# Antibody design against a Providencia helix-turn-helix protein

The target is a DNA-binding helix-turn-helix protein from Providencia: MNNNHTISEIIGHKIKFIRERKKLPLQEVADAVGIDEMQQIRYEKGQSRIPIDKLKQYADYFGINMVTFFIFTEVEKKKIREHVKKTEKFIS

The starting Fv, numbered sequentially along each chain (H: heavy, L: light; target residues take no prefix): VH: QVKLVESGGGVVQPGRSLRLSCEASGFTSNNSAMHWVRQAPGKGLEWVAVIFLLSGKTYYADSVKGRFTISRDNSKNTVFMQMDSLRAEDTAVYYCHRTAPFLRQPLDYWGQGTLVTVSS VL: DIQMTQSPSTLSASVGDRVTITCRASQFISIYLAWYQQKPGKAPKLLIYKASSLQSGVPSRFSGSGSETHFTLTISSLQPDDVATYYCQEYRYRPSTFGQGTKVEIK

A model of the two together, with the target as the first chain:
């Protein structure tokens, strides 16, 4: 697992959650933002970093504010804090 | 009021070209897909092409691939279809059809259709 | 391309009859099937999406069922206003495919 993917994984899971809640096929969302199905899968799993322009396209497609992707739950905040701890080397 | 209006149909000889337009009004966003669907006289519906307005991504039916080109100008709320190398079997009423399956209540808007007749 | 086979091609029934139209896909399309109604000289109108979800403004006598490859449209009590041609459409794949249509008439 790549150590720098915590935020990518969280945002990717948010995209997946919205797609599944709306009962949309992967190809439908991928087409709307101009990528292929494999890249959609990689984004949803956090295996590729999502460019800012692409994240805006997801927001526009879903009809939400892009800021929504960065409103983290307490569980997500905890994961971010734990990742930050692992990447810091000395002073706490 | 939401509305789609096709234009550009007419009578042409085989091998000639036509350009169809579909002008949209009353829509608040460009996150939809715009399709062309055709219907030959006395026949059923045939899906022709789609453009995703946000990304510009396109797909075509095999019967028109390489001859037809769908495009958009979001600043004019208009989708175009350039139809080259027209054949008699392309004779049909052409509808533009706007869809948005990601919405809680899906969009389903159709234009009135424009007739294309290809004959000598 | 996916083949979409509708049956019957033509259907005659009396007012009040229960009418069933079927649509079969040549491959798995999950629930991504729509039903349209078209009256002569008019554009099609969406009735059912996601196989079984009723579009807003469509009378409740219309219903859809099925998944995977076999789907049905049912009119529980046929009305004169329902005289039309009905099409299924799969929208799982590109190119998308319509069925050949079912013409519904009153006896």
């Amino acid at each position: 697992m790549n150590n720098n993917h915590t935020i990518s994984e969280i945002i990717g899971h948010k995209i997946k959650f919205i797609r599944e809640r709306k009962k949309l096929p992967l190809q439908e969302v991928a087409d709307a933002v101009g990528i292929d199905e494999m890249q959609q899968i990689r984004y949803e799993k956090g295996q590729s970093r999502i460019p800012i322009d692409k994240l805006k396209q997801y927001a526009d497609y879903f009809g939400i504010n892009m800021v929504t992707f960065f409103i983290f739950t307490e569980v997500e905040k905890k994961k971010i804090r734990e990742h930050v701890k692992k990447t810091e080397k000395f002073i706490s | 009021q939401v509305k789609l209006v096709e234009s550009g149909g007419g009578v042409v000889q085989p091998g000639r070209s036509l350009r169809l337009s579909c002008e949209a009004s009353g829509f608040t966003s460009n996150n939809s897909a715009m399709h062309w669907v055709r219907q030959a006289p006395g026949k059923g519906l045939e899906w022709v092409a789609v453009i995703f307005l946000l990304s510009g991504k396109t797909y075509y039916a095999d019967s028109v691939k390489g001859r037809f080109t769908i495009s958009r100008d979001n600043s004019k709320n208009t989708v175009f279809m350039q139809m080259d190398s027209l054949r008699a079997e392309d004779t049909a009423v052409y509808y533009c059809h706007r869809t948005a399956p990601f919405l809680r209540q899906p969009l389903d808007y159709w234009g009135q259709g424009t007739l294309v007749t290809v004959s000598s | 391309d996916i083949q979409m086979t509708q049956s019957p091609s033509t259907l005659s029934a009396s007012v009040g009859d229960r009418v069933t139209i079927t649509c079969r896909a040549s491959q798995f399309i999950s629930i991504y099937l729509a039903w349209y109604q078209q009256k002569p000289g008019k554009a099609p109108k969406l009735l059912i999406y996601k196989a079984s979800s009723l579009q807003s403004g469509v009378p409740s006598r219309f219903s859809g069922s099925g998944s995977e490859t076999h789907f049905t449209l049912t009119i529980s009590s046929l009305q004169p206003d329902d005289v039309a041609t009905y099409y299924c459409q799969e929208y799982r794949y590109r190119p998308s495919t319509f069925g050949q249509g079912t013409k519904v008439e009153i006896k």

None of these antibodies was made or assayed, so every structure and binding effect is a prediction.

## 1. H:F52D/H:Y59F/H:F102L

With H:F52D/H:Y59F/H:F102L, computed binding falls sharply below that of the starting template. In the template, H:Phe52 of CDR-H2 rests on Asp31 and Ala32, H:Tyr59 hydrogen-bonds to Gln27 and Asp31, and H:Phe102 of CDR-H3 lies against Leu24 and Tyr61. The variant cannot be placed reliably. Adding a carboxylate near Asp31 while deleting a hydroxyl plausibly hurts, but the three effects are inseparable.

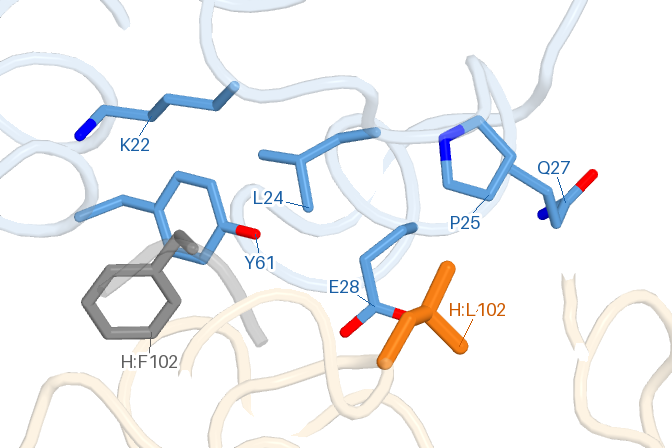
H:F102L overlaid on the template's pose near Leu24 and Tyr61, with the old side chain gray, the new one orange and target residues blue. Throughout, dashed lines are the polar contacts of just the one model drawn; the text goes by what most predictions agree on, which may be fewer bonds.

## 2. H:F102R

H:F102R underperforms in silico. Its binding geometry is uncertain, but a long, charged side chain probably suits the greasy surface of Leu24 and Tyr61 less well than phenylalanine does.

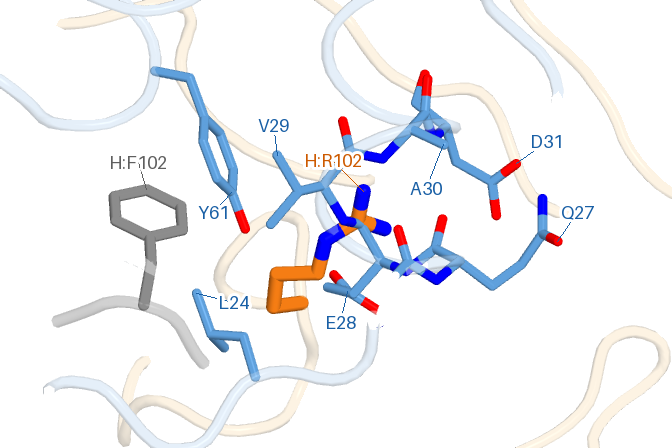
H:F102R overlaid on the template's pose, near Leu24, Glu28 and Tyr61.

## 3. H:L54T/L:Y32W/L:R94Y

H:L54T/L:Y32W/L:R94Y is far less likely to bind, by the model. H:Leu54 normally covers Gln57, Asp60 and Tyr61, while L:Tyr32 leans on Pro25 and hydrogen-bonds to the Lys23 backbone. L:Arg94 in CDR-L3 forms salt bridges with Glu28 and Asp31, which tyrosine cannot replace. With three changes and no dependable pose, that loss is only one suspect.

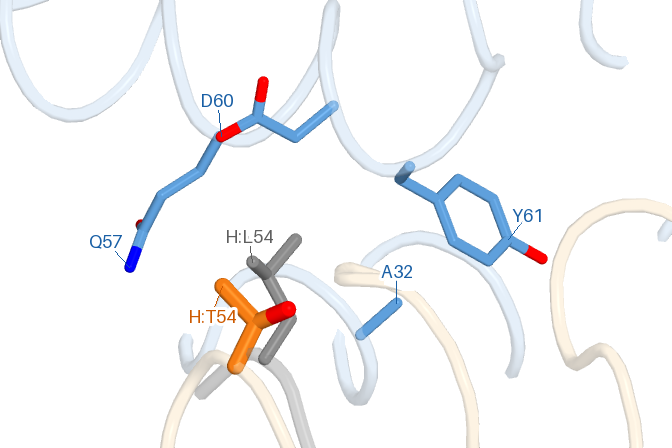
H:L54T overlaid on the template's pose, beside Gln57, Asp60 and Tyr61.

## 4. H:S55D

H:S55D is computed to be strongly unfavorable. The serine touches Val33 and hydrogen-bonds to the backbone of Asp31. No trustworthy complex emerges for aspartate, but I suspect its charge is unwelcome so close to a backbone carbonyl and an acidic residue.

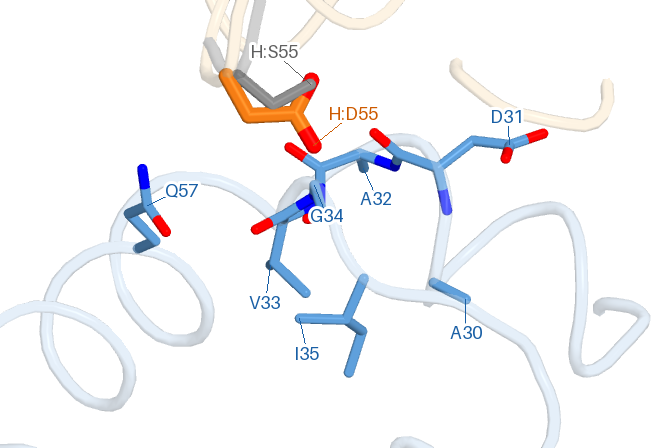
H:S55D overlaid on the template's pose, beside Asp31 and Val33.

## 5. H:F52Y/H:Y59H/L:R94F

Computed binding goes down steeply with H:F52Y/H:Y59H/L:R94F. All three positions contact Asp31 in the template, and the variant's placement is unreliable. As in design 3, an aromatic ring displaces the arginine that pairs with Glu28 and Asp31, strengthening the suspicion that this charge matters.

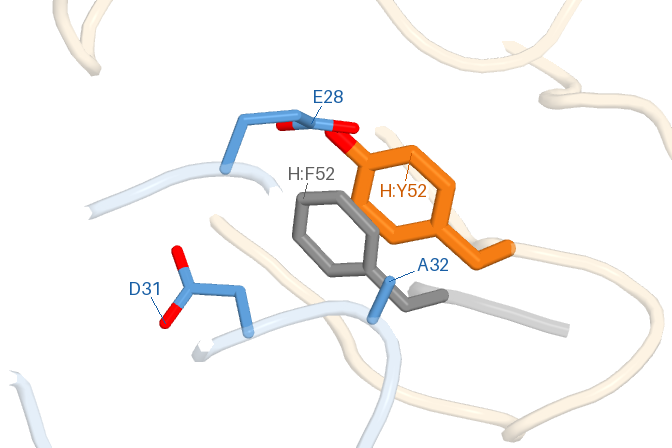
H:F52Y with Glu28, Asp31 and Ala32.

## 6. H:S55A

H:S55A outperforms the template in silico and replaces it. Alanine keeps the Val33 contact and gives up the hydrogen bond to Asp31. Across the interface, L:Tyr32 gains contact with Leu24 and L:Lys50 with Lys23. The serine's bond seems dispensable, and the benefit may come from a small shift in how the Fv sits.

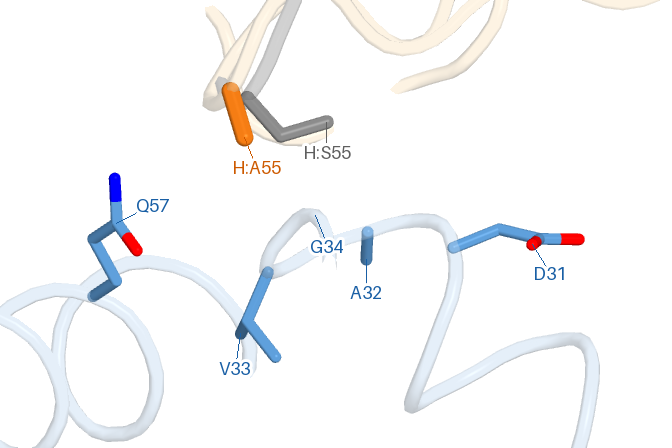
H:S55A beside Asp31 and Val33.

## 7. L:I31S/L:Y93R

Computed binding goes up with L:I31S/L:Y93R, which becomes the template. In CDR-L1, serine loses the isoleucine's contact with Lys23, and neither residue at L:93 engages the target consistently here. H:Phe102 picks up Pro25 and Glu28, while H:Pro101 leaves Leu24 and Glu28 and H:Asn31 loses its bond to the Asp60 backbone. These contacts do not explain the gain.

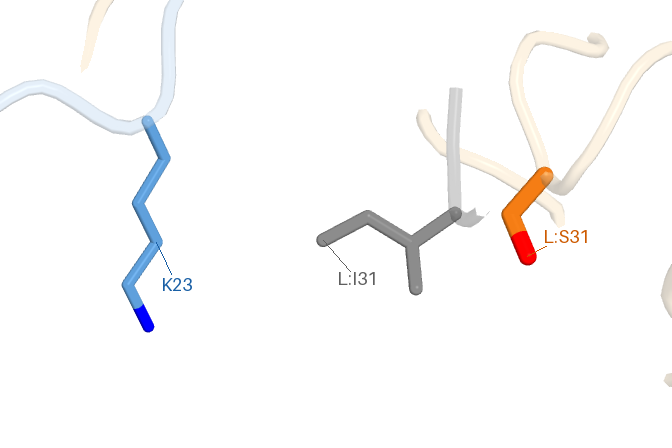
L:I31S next to Lys23.

## 8. H:Y59H/H:F102V/H:Q105P

H:Y59H/H:F102V/H:Q105P is computed to be favorable, and all three changes enter the template. H:His59 keeps the hydrogen bond to Asp31 but not the one to Gln27. Where phenylalanine lay across Leu24, Pro25 and Glu28, H:Val102 nestles among Lys22, Leu24, Tyr61 and Phe62, its backbone bonding to Lys22. H:Pro101 regains Leu24 and Glu28, and H:Phe52 reaches Glu28.

The smaller side chain may let CDR-H3 seat better. Proline at H:105, which like glutamine makes no lasting contact, could also stiffen the loop, so the credit stays with the group.

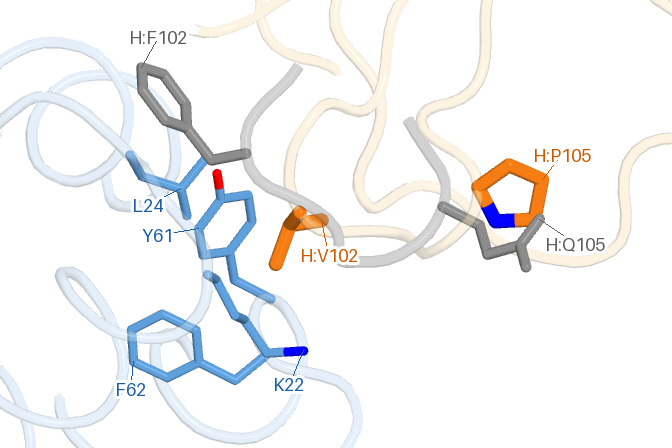
H:F102V and H:Q105P with Lys22, Leu24, Tyr61 and Phe62, the previous binder overlaid on the new pose.

## 9. H:F52Y/H:R104V/L:Y32H

H:F52Y/H:R104V/L:Y32H leaves computed binding about level, and the template stays. H:Tyr52 keeps the ring's contacts and adds a hydrogen bond to Glu28. Against that, H:Val104 abandons the arginine's hold on Lys22, L:His32 loses the tyrosine's bond to the Leu24 backbone, and L:Ser53 releases Lys23. Gains and losses may cancel. Since tyrosine at H:52 and histidine at H:59 coexist here, L:R94F looks the likeliest culprit in design 5.

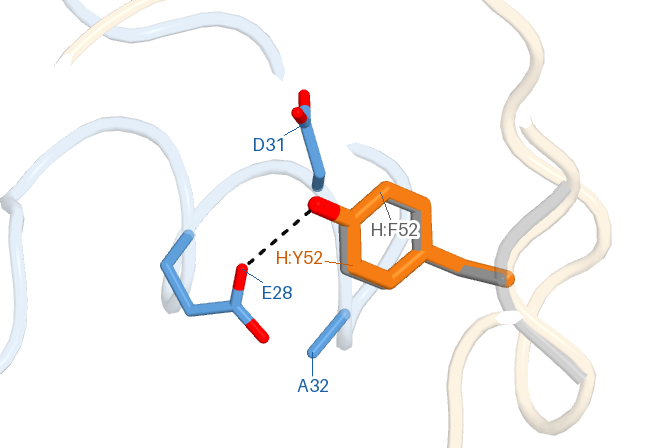
H:F52Y facing Glu28, Asp31 and Ala32.

## 10. H:F52L

H:F52L is less likely to bind, by the model. Leucine still touches Asp31 and Ala32 but misses Glu28, and nearby H:Leu54 slips off Tyr61. A short, branched side chain may cover this helix face less well than a flat ring.

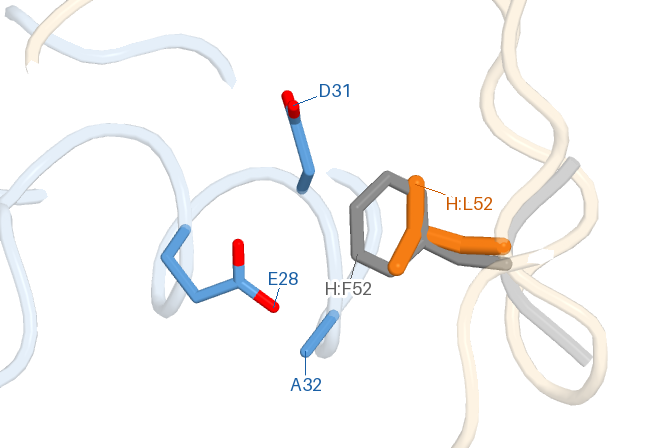
H:F52L against Glu28, Asp31 and Ala32.

## 11. H:K57R

H:K57R is computed to be roughly neutral and is not kept. Arginine preserves the lysine's salt bridge with Asp31 and trades a hydrogen bond to the Ile35 backbone for contact with Gly34. Either cation appears to serve.

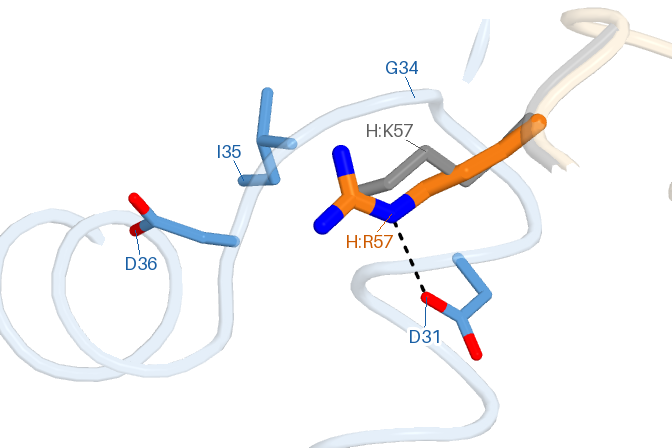
H:K57R near Asp31, Gly34 and Ile35.

## 12. H:V102Y/L:R93P

H:V102Y/L:R93P underperforms by a wide margin in silico. H:Tyr102 lies over Leu24, Pro25 and Glu28, as phenylalanine did, forfeiting Lys22, Tyr61 and Phe62. H:Pro101 and H:Phe52 lose the contacts they gained in design 8, suggesting that a ring is too bulky for the valine's niche. Proline at L:93 only grazes Gln27 and removes the salt bridge that arginine makes with Glu37 in this template, so both changes may contribute.

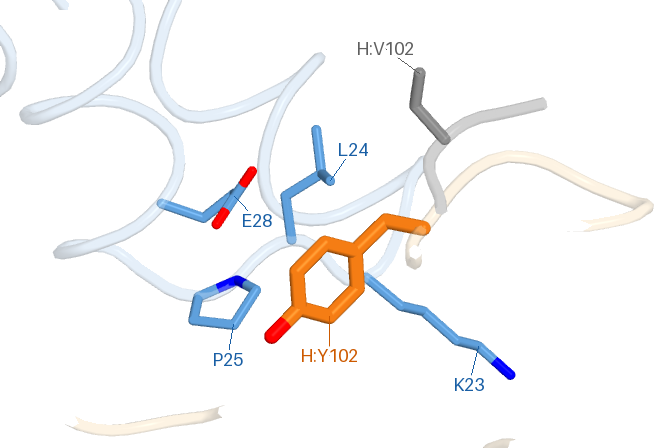
H:V102Y with Leu24, Pro25 and Glu28, the previous binder overlaid on the new pose.

## 13. H:K57E/H:P101K/L:K50D

Computed binding hardly moves with H:K57E/H:P101K/L:K50D, so the template stands. H:Glu57 replaces a salt bridge with a like charge near Asp31, H:Lys101 keeps Glu28 but loses Leu24, and L:Asp50 still touches Lys23. The new charges at H:101 and L:50 complement their neighbors and might compensate, though neither forms a salt bridge. The contacts leave this tolerance largely unexplained.

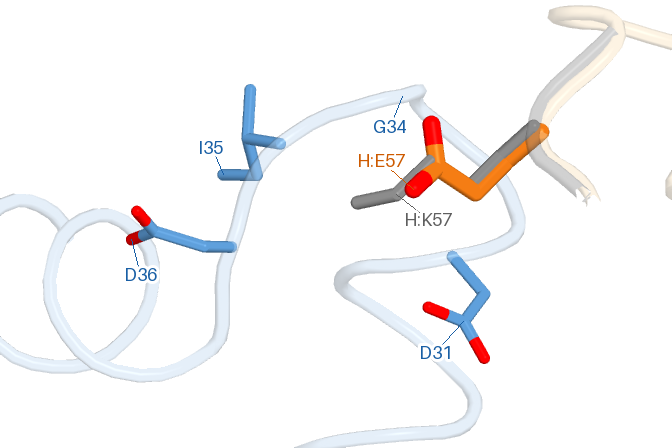
H:K57E near Asp31, Gly34 and Ile35.

## 14. H:V102E/L:R94N

H:V102E/L:R94N is computed to be unfavorable. H:Glu102 retains the backbone bond to Lys22 and touches Leu24 and Tyr61, but loses Phe62 and brings negative charge near Glu28. L:Asn94 hydrogen-bonds to Asp31 in place of the arginine's salt bridges. Both changes make the binder more negative opposite an acidic patch, a plausible reason for the decline.

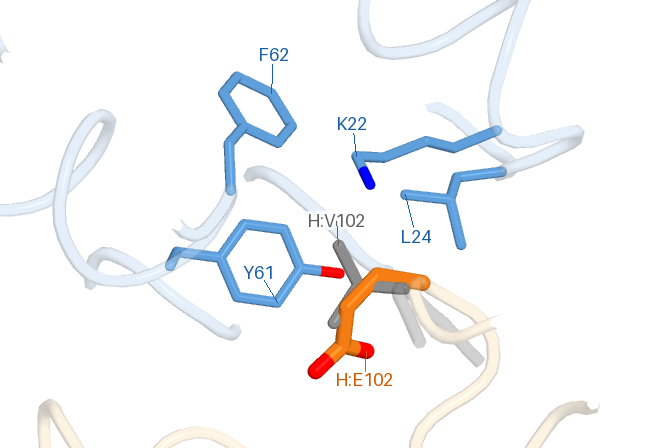
H:V102E among Lys22, Leu24, Tyr61 and Phe62.

## 15. H:F52M

H:F52M performs about as well as the template in silico and is not adopted. Like leucine, methionine keeps Asp31 and Ala32 and loses Glu28, and H:Leu54 again leaves Tyr61. Those losses alone therefore cannot explain design 10. Perhaps a flexible, unbranched chain adapts to the helix better.

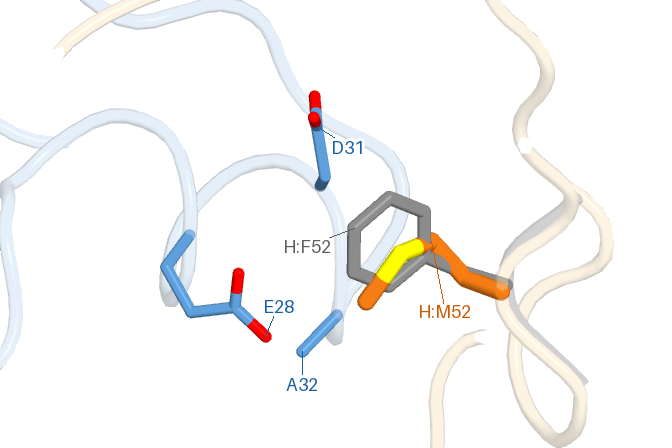
H:F52M against Glu28, Asp31 and Ala32.

## 16. H:A55S

Reverting with H:A55S makes little difference to computed binding, and alanine stays. Serine recovers its bond to the Asp31 backbone and still touches Val33. Alanine's earlier advantage thus seems to depend on the surrounding sequence, and here either small residue fits.

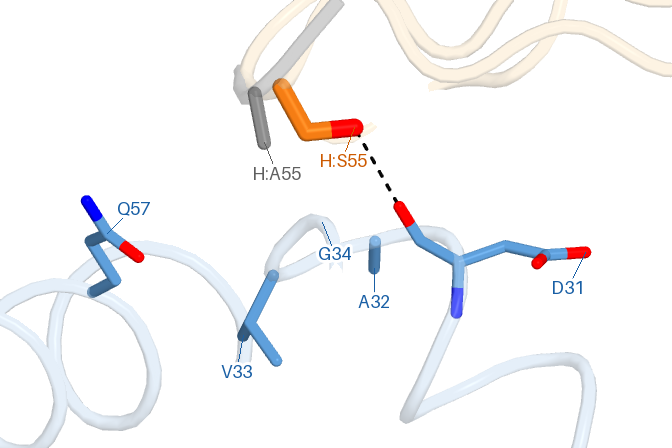
H:A55S beside Asp31 and Val33.

## 17. L:R92N

L:R92N is about as likely to bind as the template, by the model, and is set aside. Arginine only brushes Pro25, Gln27 and Glu37, and asparagine brushes the first two. L:Arg94 gains a bond to the Gln27 backbone, but L:92 itself appears peripheral.

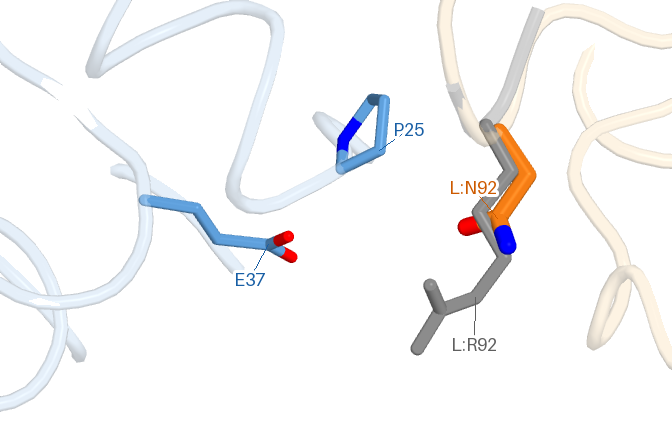
L:R92N near Pro25 and Glu37.

## The resulting antibody

Design 8 is the best overall. It carries H:S55A/H:Y59H/H:F102V/H:Q105P and L:I31S/L:Y93R, has a confidently modelled interface, and far outperforms the start in silico.

Its sequence: VH: QVKLVESGGGVVQPGRSLRLSCEASGFTSNNSAMHWVRQAPGKGLEWVAVIFLLAGKTHYADSVKGRFTISRDNSKNTVFMQMDSLRAEDTAVYYCHRTAPVLRPPLDYWGQGTLVTVSS VL: DIQMTQSPSTLSASVGDRVTITCRASQFISSYLAWYQQKPGKAPKLLIYKASSLQSGVPSRFSGSGSETHFTLTISSLQPDDVATYYCQEYRRRPSTFGQGTKVEIK

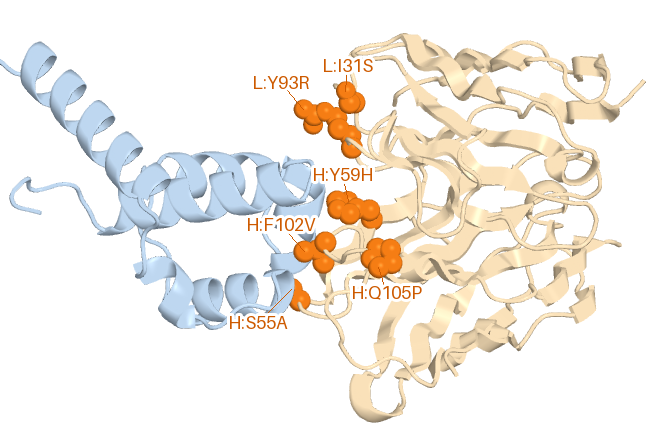
The final complex, with the target pale blue, the binder pale orange and the changed side chains as orange spheres.

## What the target wants

The predictions favor a compact hydrophobic residue at H:102, with valine fitting among Lys22, Leu24, Tyr61 and Phe62. H:Pro101, H:Leu54 and L:Tyr32 extend the packing over Leu24, Tyr61 and Pro25. Designs that put a charged residue or tyrosine at H:102 fare worse.

Along the acidic helix bearing Glu28 and Asp31, they favor arginine at L:94. Every design replacing it loses computed binding, though always alongside other changes. H:59 supplies a hydrogen bond to Asp31 through histidine or tyrosine, and L:Arg93 pairs with Glu37. H:57 takes lysine or arginine, and its charge appears less critical.

At H:52 the model prefers phenylalanine or methionine to leucine, and tyrosine is tolerated in combination. H:55 should stay small and uncharged, as alanine or serine. Above all, the predictions argue against aspartate at H:55 and against stripping the positive charge from L:94.